# Reshaping a Minibinder against a Bacterial Dabb Family Protein

The surface covered by the binder ran from a helix of the target, a bacterial Dabb family protein, through a short loop and onto a strand. It offered several positively charged side chains, together with hydroxyl and backbone groups able to form hydrogen bonds. The partner was a helical minibinder of 66 residues.

Target sequence: MIKHVVFIKIKGAASDDEKLQDLKKLKEALDALAAQISQIKKFEVGINVSDSSSAYDLALIGEFDSKDDLETYRVHPEHKKVLDLISSIKGRTAVVDYEF

Starting binder: SMKERLKEAVRVLKEAAPKKYADLIRKVEKAIDEDDYDLALDIIYDYDGIDDREVKIRVLNLVNEH

Predicted complex (target, then binder):
């Protein structure tokens, strides 16, 4: 099985209120993917509550049966819409994919 | 690779508006030449002057991890 871990930091918001609005919109879009993409076995999205200087703004944790299922997710049309949303709000991403 | 994705992002900037993005392009190309891809990404993400929505999405889709 594959664990897909993504951290996202919003770089483009003009205010803390705009940043929170962008994060809520992104969380809604990501949460919706679990019902739209059958390859997703588990999917959790959380907005950061830490005030650490090293903290990202949002985390996503997903589980997939295989690397092929992860690739099907990655190229899925609904996921591509979320990628465009992330880029439109200048979301910078970091990714770890591991076997378990 | 991140190097090739950063080079392609530079090509998108050059194609869209080479004079408008000249300073951004110069700084990113210097960071690529020094193999400092974290710096190149910092320069791109800290730059606020990509106000063309399509250019912004094309550039950032190339350099984001998925």
């Amino acid at each position: 099985m594959i664990k897909h871990v993504v951290f996202i930091k919003i770089k483009g918001a003009a205010s803390d209120d705009e940043k929170l609005q962008d994060l809520k919109k992104l969380k809604e879009a990501l949460d919706a993917l679990a019902a739209q993409i059958s390859q997703i076995k588990k999917f959790e999205v959380g907005i950061n509550v830490s005030d650490s200087s090293s903290a990202y703004d949002l985390a996503l944790i997903g589980e997939f049966d295989s690397k092929d299922d992860l690739e099907t997710y990655r190229v899925h049309p609904e996921h591509k819409k979320v990628l465009d949303l992330i880029s439109s709000i200048k979301g910078r991403t970091a990714v770890v994919d591991y076997e378990f | 690779s991140m190097k090739e994705r950063l080079k392609e992002a530079v090509r998108v900037l050059k194609e869209a508006a080479p004079k408008k993005y000249a300073d951004l392009i110069r700084k990113v190309e210097k960071a690529i030449d020094e193999d400092d891809y974290d710096l190149a990404l910092d320069i791109i993400y800290d730059y606020d002057g990509i106000d063309d929505r399509e250019v912004k999405i094309r550039v950032l889709n190339l350099v984001n991890e998925h």

Every structure and every effect on binding described here was computed, not measured. Each step made substitutions in the current lead, the best binder up to that point, and was compared with it.

## The last helix and the C-terminus

Step 1, K56L+H66F, was predicted to bind far more tightly and became the current lead. At the binder's C-terminus, His66 had touched the target's Leu83 and made a backbone hydrogen bond to Arg74. Phe66 instead sat in a pocket lined by the target's Val6, Leu30, Leu33, Tyr73, His79, Val82, Leu83 and Ile86. In the binder's last helix, Leu56 exchanged the lysine's contacts with target Ser88 for packing against Lys90. Burying a nonpolar ring plausibly explained much of the gain, although neither substitution was tried alone.

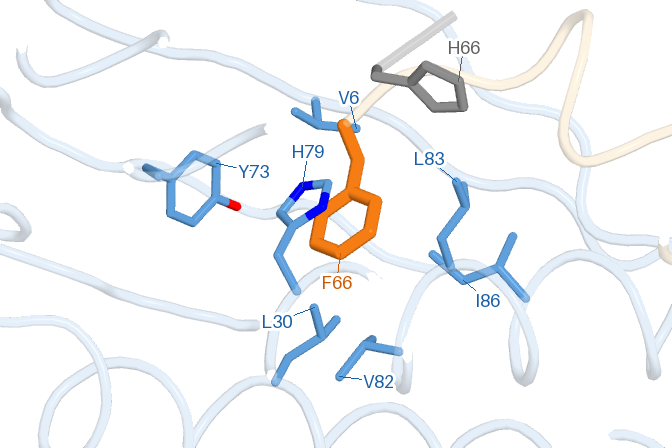
H66F is shown with target Val6, Leu30, Tyr73, His79, Val82, Leu83 and Ile86, with the old side chain gray, the new one orange and the target's residues blue. Throughout, dashed lines are the polar contacts of just the one model drawn; a bond that most other predictions lack is treated as absent in the text.

In step 2, L41I+N61M was expected to reduce affinity sharply and was discarded. Binder position 41 only grazed target Arg92 with either residue. In the last helix, Met61 lay against the target's Lys80, Leu83 and Asp84 but could not reproduce the asparagine's side-chain hydrogen bonds to Asp84 and Ser87. Nonpolar contact seemed a poor substitute for those bonds.

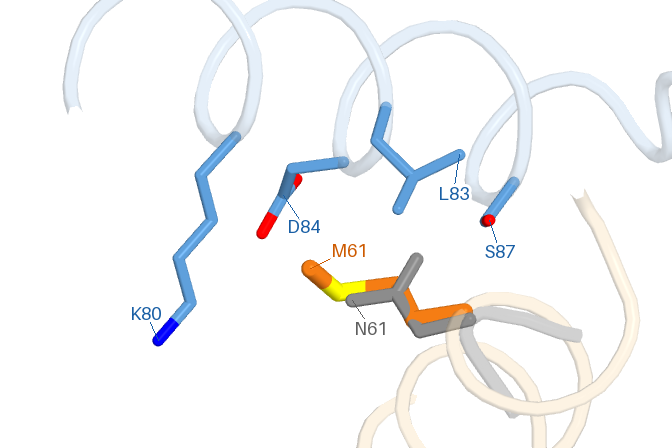
N61M is shown with target Lys80, Leu83, Asp84 and Ser87.

## Around the target's loop and strand

Step 3, Y45F+L56E, was predicted to diminish binding and was set aside. Phe45, in the binder's third helix, still rested on target Arg92 but lost the backbone bond to Lys90. Glu56 touched that lysine without forming a salt bridge, while the binder's Tyr47 and Asp48 lost their hold on it. An opposite charge nearby thus did not guarantee an ion pair.

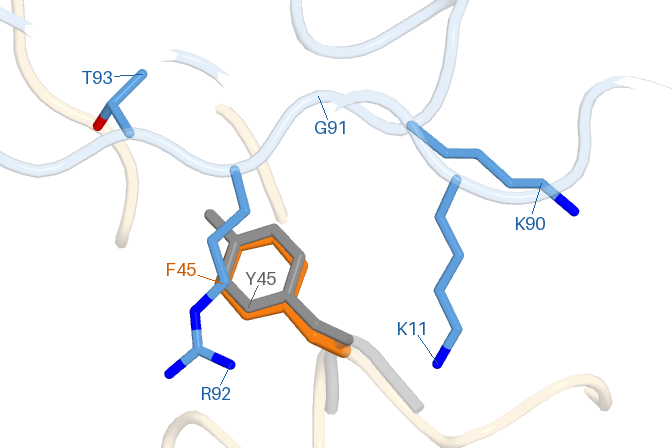
Y45F is shown with target Lys11, Lys90, Gly91, Arg92 and Thr93.

D38P+R53K, in step 4, was expected to enhance affinity, and both substitutions were carried forward. In the binder's last helix, Arg53 had only brushed target Ser88, whereas the shorter Lys53 packed against it and hydrogen-bonded to its backbone. Pro38, in the third helix, made no lasting contact. The lysine offered the likelier explanation, though the binder's Tyr47 and Asp48 lost their bonds to target Lys90, and its Asn64 lost one to Thr93.

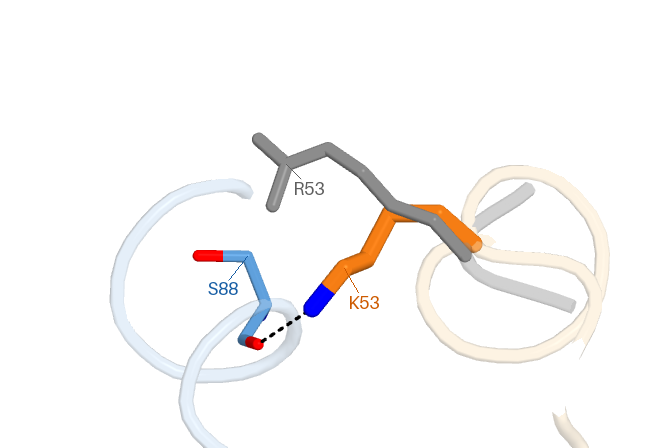
R53K is shown with target Ser88.

Step 5, L56A+N64F, was predicted to destabilize the complex severely and was dropped. No reliable binding arrangement emerged, so only the old contacts offered clues. Alanine shortened the side chain that had met target Lys90. Phenylalanine removed the amide of Asn64, a residue in the binder's tail that had hydrogen-bonded to the target's backbone at Gly91 and Thr93.

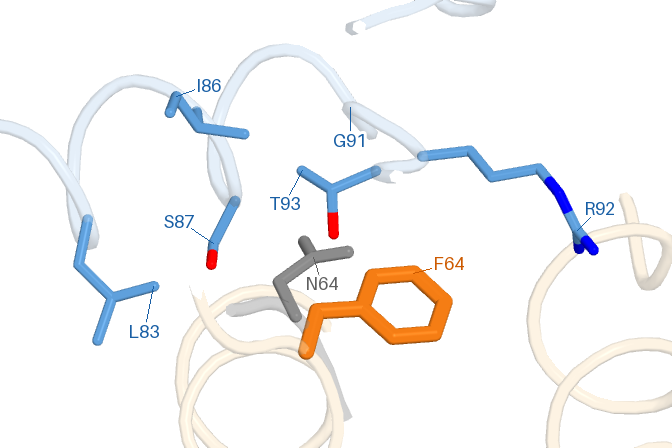
N64F is shown with target Leu83, Ile86, Ser87, Gly91, Arg92 and Thr93.

With P38D+Y45F+Y47F in step 6, the binder was predicted to bind more weakly, and the current lead stood. Asp38 again grazed target Arg92, Phe45 added packing on Lys11, and both Phe45 and the loop residue Phe47 made backbone bonds to Lys90. The binder's Asn61 lost a backbone bond to target Ser87, but these mostly favorable changes did not explain the decline.

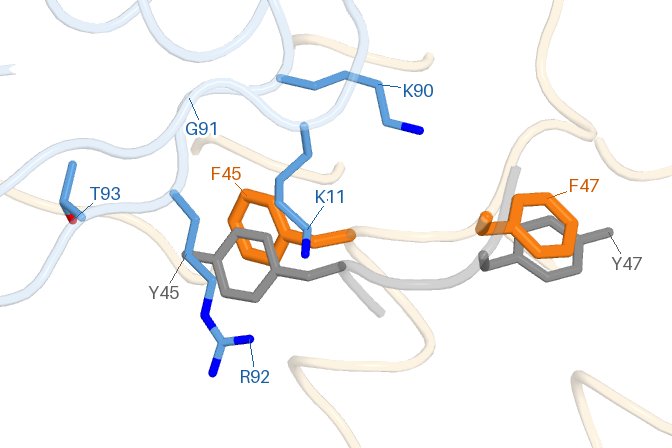
Y45F+Y47F is shown with target Lys11, Lys90, Gly91, Arg92 and Thr93.

## The pocket and its flanks

Step 7, I57S+F66H, was expected to reduce affinity greatly and was rejected. The complex could not be modelled with confidence. Ile57, in the binder's last helix, had covered the target's Asp84, Ser87 and Ser88, and Phe66 had filled the pocket. Making both more polar probably weakened two packing sites at once.

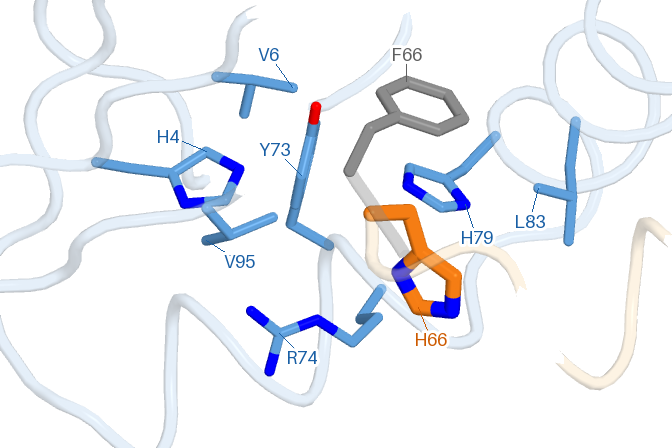
F66H, laid onto the earlier design's pose, is shown with target His4, Val6, Tyr73, Arg74, His79, Leu83 and Val95.

Predicted binding was essentially unchanged by E34N+Y45F in step 8, so the pair was not kept. Position 34, in the binder's second helix, stayed clear of the target. Phe45 packed on target Lys11 and Arg92, and binder residues 45, 47 and 48 all bonded to Lys90. The tyrosine hydroxyl appeared dispensable, but the extra contacts brought no evident benefit.

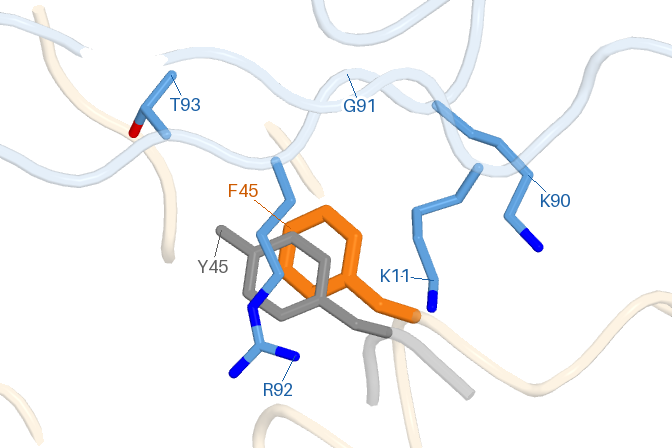
Y45F is shown with target Lys11, Lys90, Gly91, Arg92 and Thr93.

In step 9, Y45I+F66I was predicted to bind much more weakly and went no further. The binder's Ile45 still touched target Arg92. Ile66 stayed against the pocket's helical wall but no longer packed on the target's Val6, Leu30, Leu33 or Tyr73. A short, branched side chain apparently underfilled the site, and a new salt bridge from binder Glu65 to target Arg74 did not compensate.

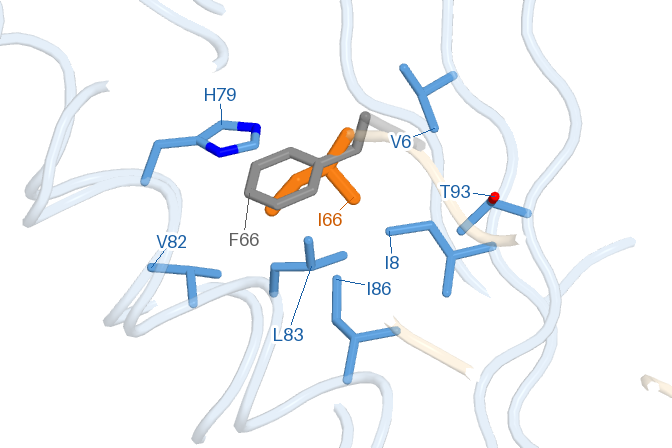
F66I is shown with target Val6, Ile8, His79, Val82, Leu83, Ile86 and Thr93.

Step 10, E65L+F66M, was predicted to destabilize the complex and was also left behind. In the binder's tail, Leu65 preserved the backbone bond to target Thr93. Met66 reached the target's Val6 but missed Leu30, Leu33 and Tyr73, suggesting that a flexible chain filled the pocket less fully than a flat ring.

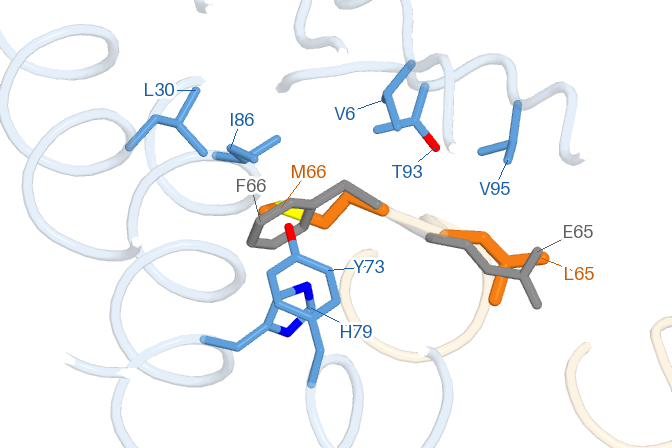
E65L+F66M is shown with target Val6, Leu30, Tyr73, His79, Ile86, Thr93 and Val95.

## The third helix and the basic patch

P38D+Y45F+L62N, in step 11, was predicted to boost binding and became the current lead. Asp38 grazed target Arg92, and Phe45 packed on Lys11 and Arg92 while bonding to Lys90 through its backbone. The binder's Tyr47 and Asp48 regained Lys90, and its Asn64 recovered the lost bond to Thr93. Yet similar contacts had brought no gain in step 8. This variant differed from step 6 only in keeping Tyr47 and carrying Asn62, so one or both mattered. Position 62, in the last helix, had no steady contact with the target, and any effect there was presumably indirect.

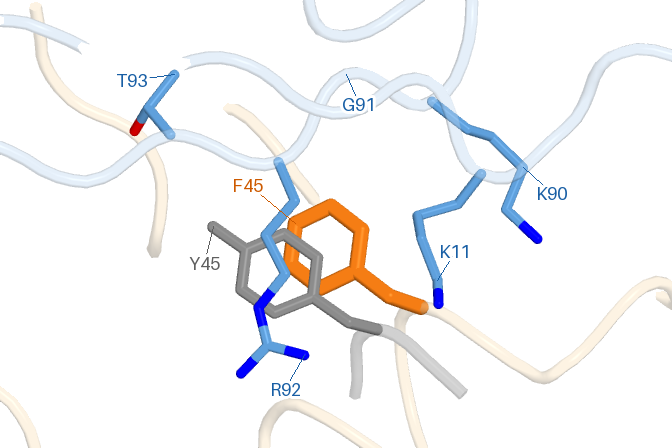
Y45F is shown with target Lys11, Lys90, Gly91, Arg92 and Thr93.

Step 12, F45Q+I57N, was expected to reduce affinity substantially and was not adopted. The binder's Gln45 hydrogen-bonded to target Arg92 but let go of Lys11 and Lys90. Asn57 scarcely reached the target's Asp84, Ser87 and Ser88, and binder Lys53 and Leu60 lost packing too. Even on these polar surfaces, nonpolar side chains seemed to fit better, perhaps by lying along the carbon portions of their partners.

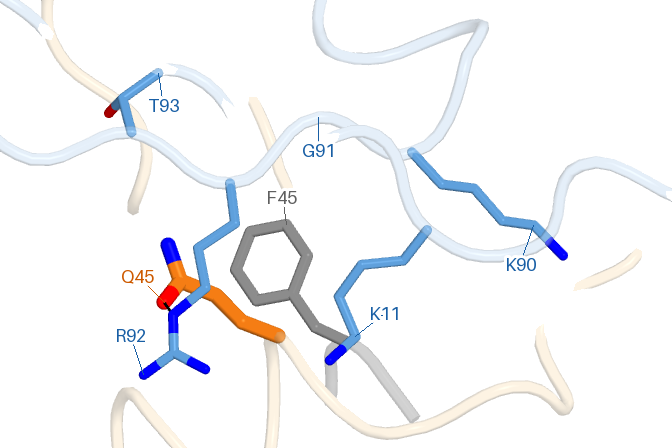
F45Q is shown with target Lys11, Lys90, Gly91, Arg92 and Thr93.

For L41M+F45Y+E65R in step 13, binding was predicted to be far weaker, and the current lead remained. The binder's Met41 hardly met target Arg92, while Tyr45 added contacts with Lys90 and Gly91. The likelier trouble lay in the binder's tail: Arg65 lost the backbone bond to target Thr93, Asn64 loosened from that residue, and Phe66 slipped from Leu33. A positive charge may have been unwelcome near the target's Arg74.

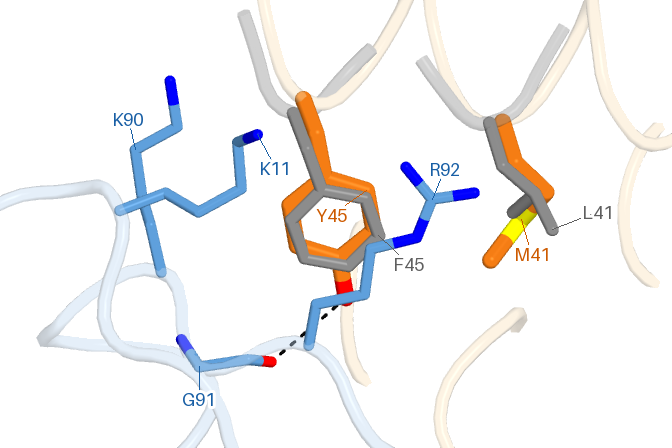
L41M+F45Y is shown with target Lys11, Lys90, Gly91 and Arg92.

## The helix contacts and the tail

Step 14, N61K+E65Q, was predicted to diminish binding markedly and was discarded. The binder's Lys61 formed a salt bridge with target Asp84 but lost the hydrogen bond to Ser87. Gln65 kept the backbone bond to target Thr93 and touched Arg74. As in step 2, the result suggested that asparagine's ability to bridge Asp84 and Ser87 was hard to replace, although losing the charge at 65 may have contributed.

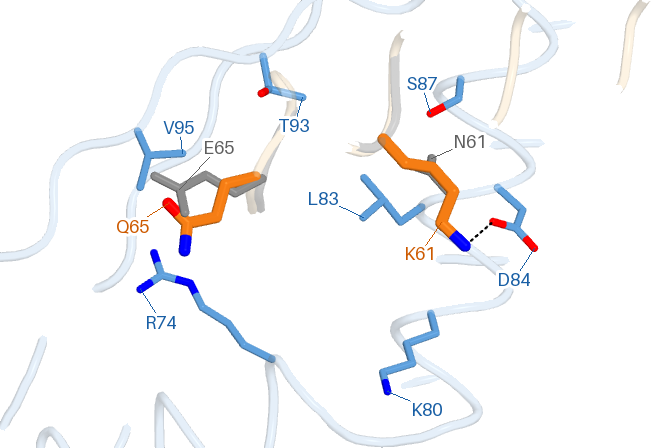
N61K+E65Q is shown with target Arg74, Lys80, Leu83, Asp84, Ser87, Thr93 and Val95.

F45D+F66R, in step 15, was predicted to destabilize the complex drastically and was rejected. No dependable model of the bound state resulted. Both of the binder's rings had become charged groups, and arginine in particular would be costly to bury in the target's largely nonpolar pocket.

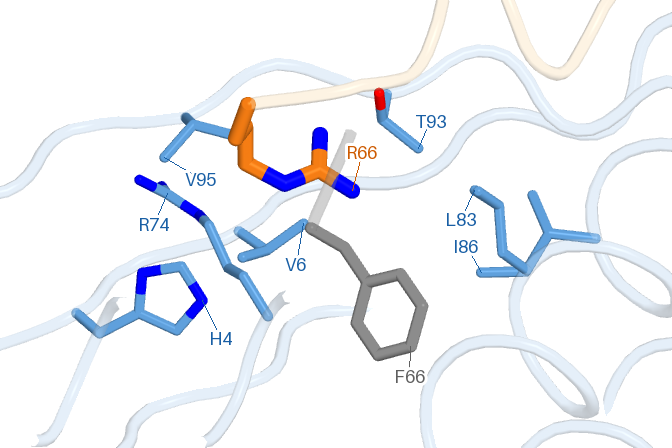
F66R, laid onto the earlier design's pose, is shown with target His4, Val6, Arg74, Leu83, Ile86, Thr93 and Val95.

In step 16, L56V+F66M was expected to reduce affinity and was not retained. The binder's shorter Val56 only skimmed target Ser87 and Lys90, and Ile57 lost Ser87. Met66 reached the target's Leu30 this time but missed Val6, Leu33, Tyr73 and Leu83, again covering only part of the pocket.

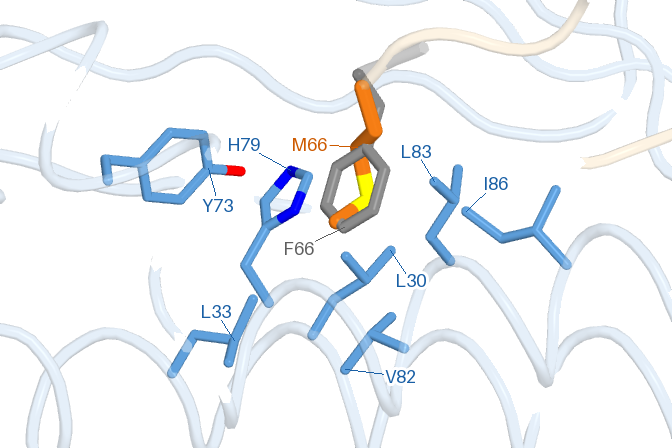
F66M is shown with target Leu30, Leu33, Tyr73, His79, Val82, Leu83 and Ile86.

## The interface as a whole

The best design came from step 11 and carried Y45F+R53K+K56L+L62N+H66F relative to the start. Its interface was modelled with confidence, and it was predicted to bind far more tightly than the starting binder.

Final binder: SMKERLKEAVRVLKEAAPKKYADLIRKVEKAIDEDDYDLALDIIFDYDGIDDKEVLIRVLNNVNEF

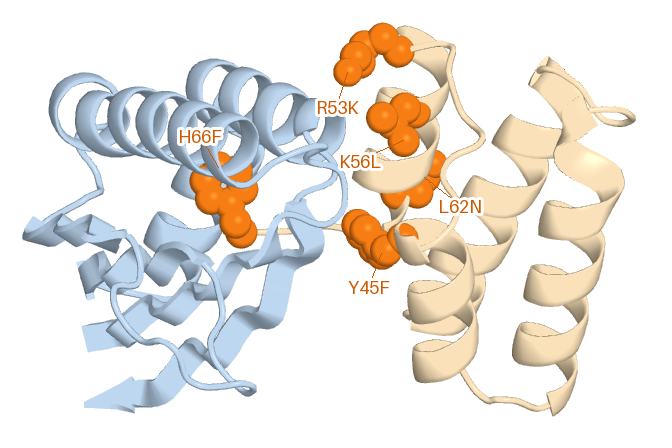
The whole final complex is shown with the target pale blue, the binder pale orange and the side chains that differ from the start as orange spheres.

The predictions favored, above all, phenylalanine at binder position 66, filling the pocket around the target's Val6, Leu30 and Ile86. Along the target's helix and loop, they favored the binder's Lys53 at Ser88, nonpolar packing from Leu56, Ile57 and Leu60, and Asn61 bridging Asp84 and Ser87. On the strand, binder Asn64 and the backbone of Glu65 supplied hydrogen bonds. The basic patch of target Lys11, Lys90 and Arg92 suited an aromatic ring at binder position 45, with Tyr47 nearby and salt bridges from Asp42, Asp46 and Asp48.

Because substitutions always came in groups, each preference remained an inference. The predictions argued against aliphatic or polar replacements for the rings at 45 and 66, smaller or polar residues at 56 and 57, and replacing Asn61, Asn64 or Glu65.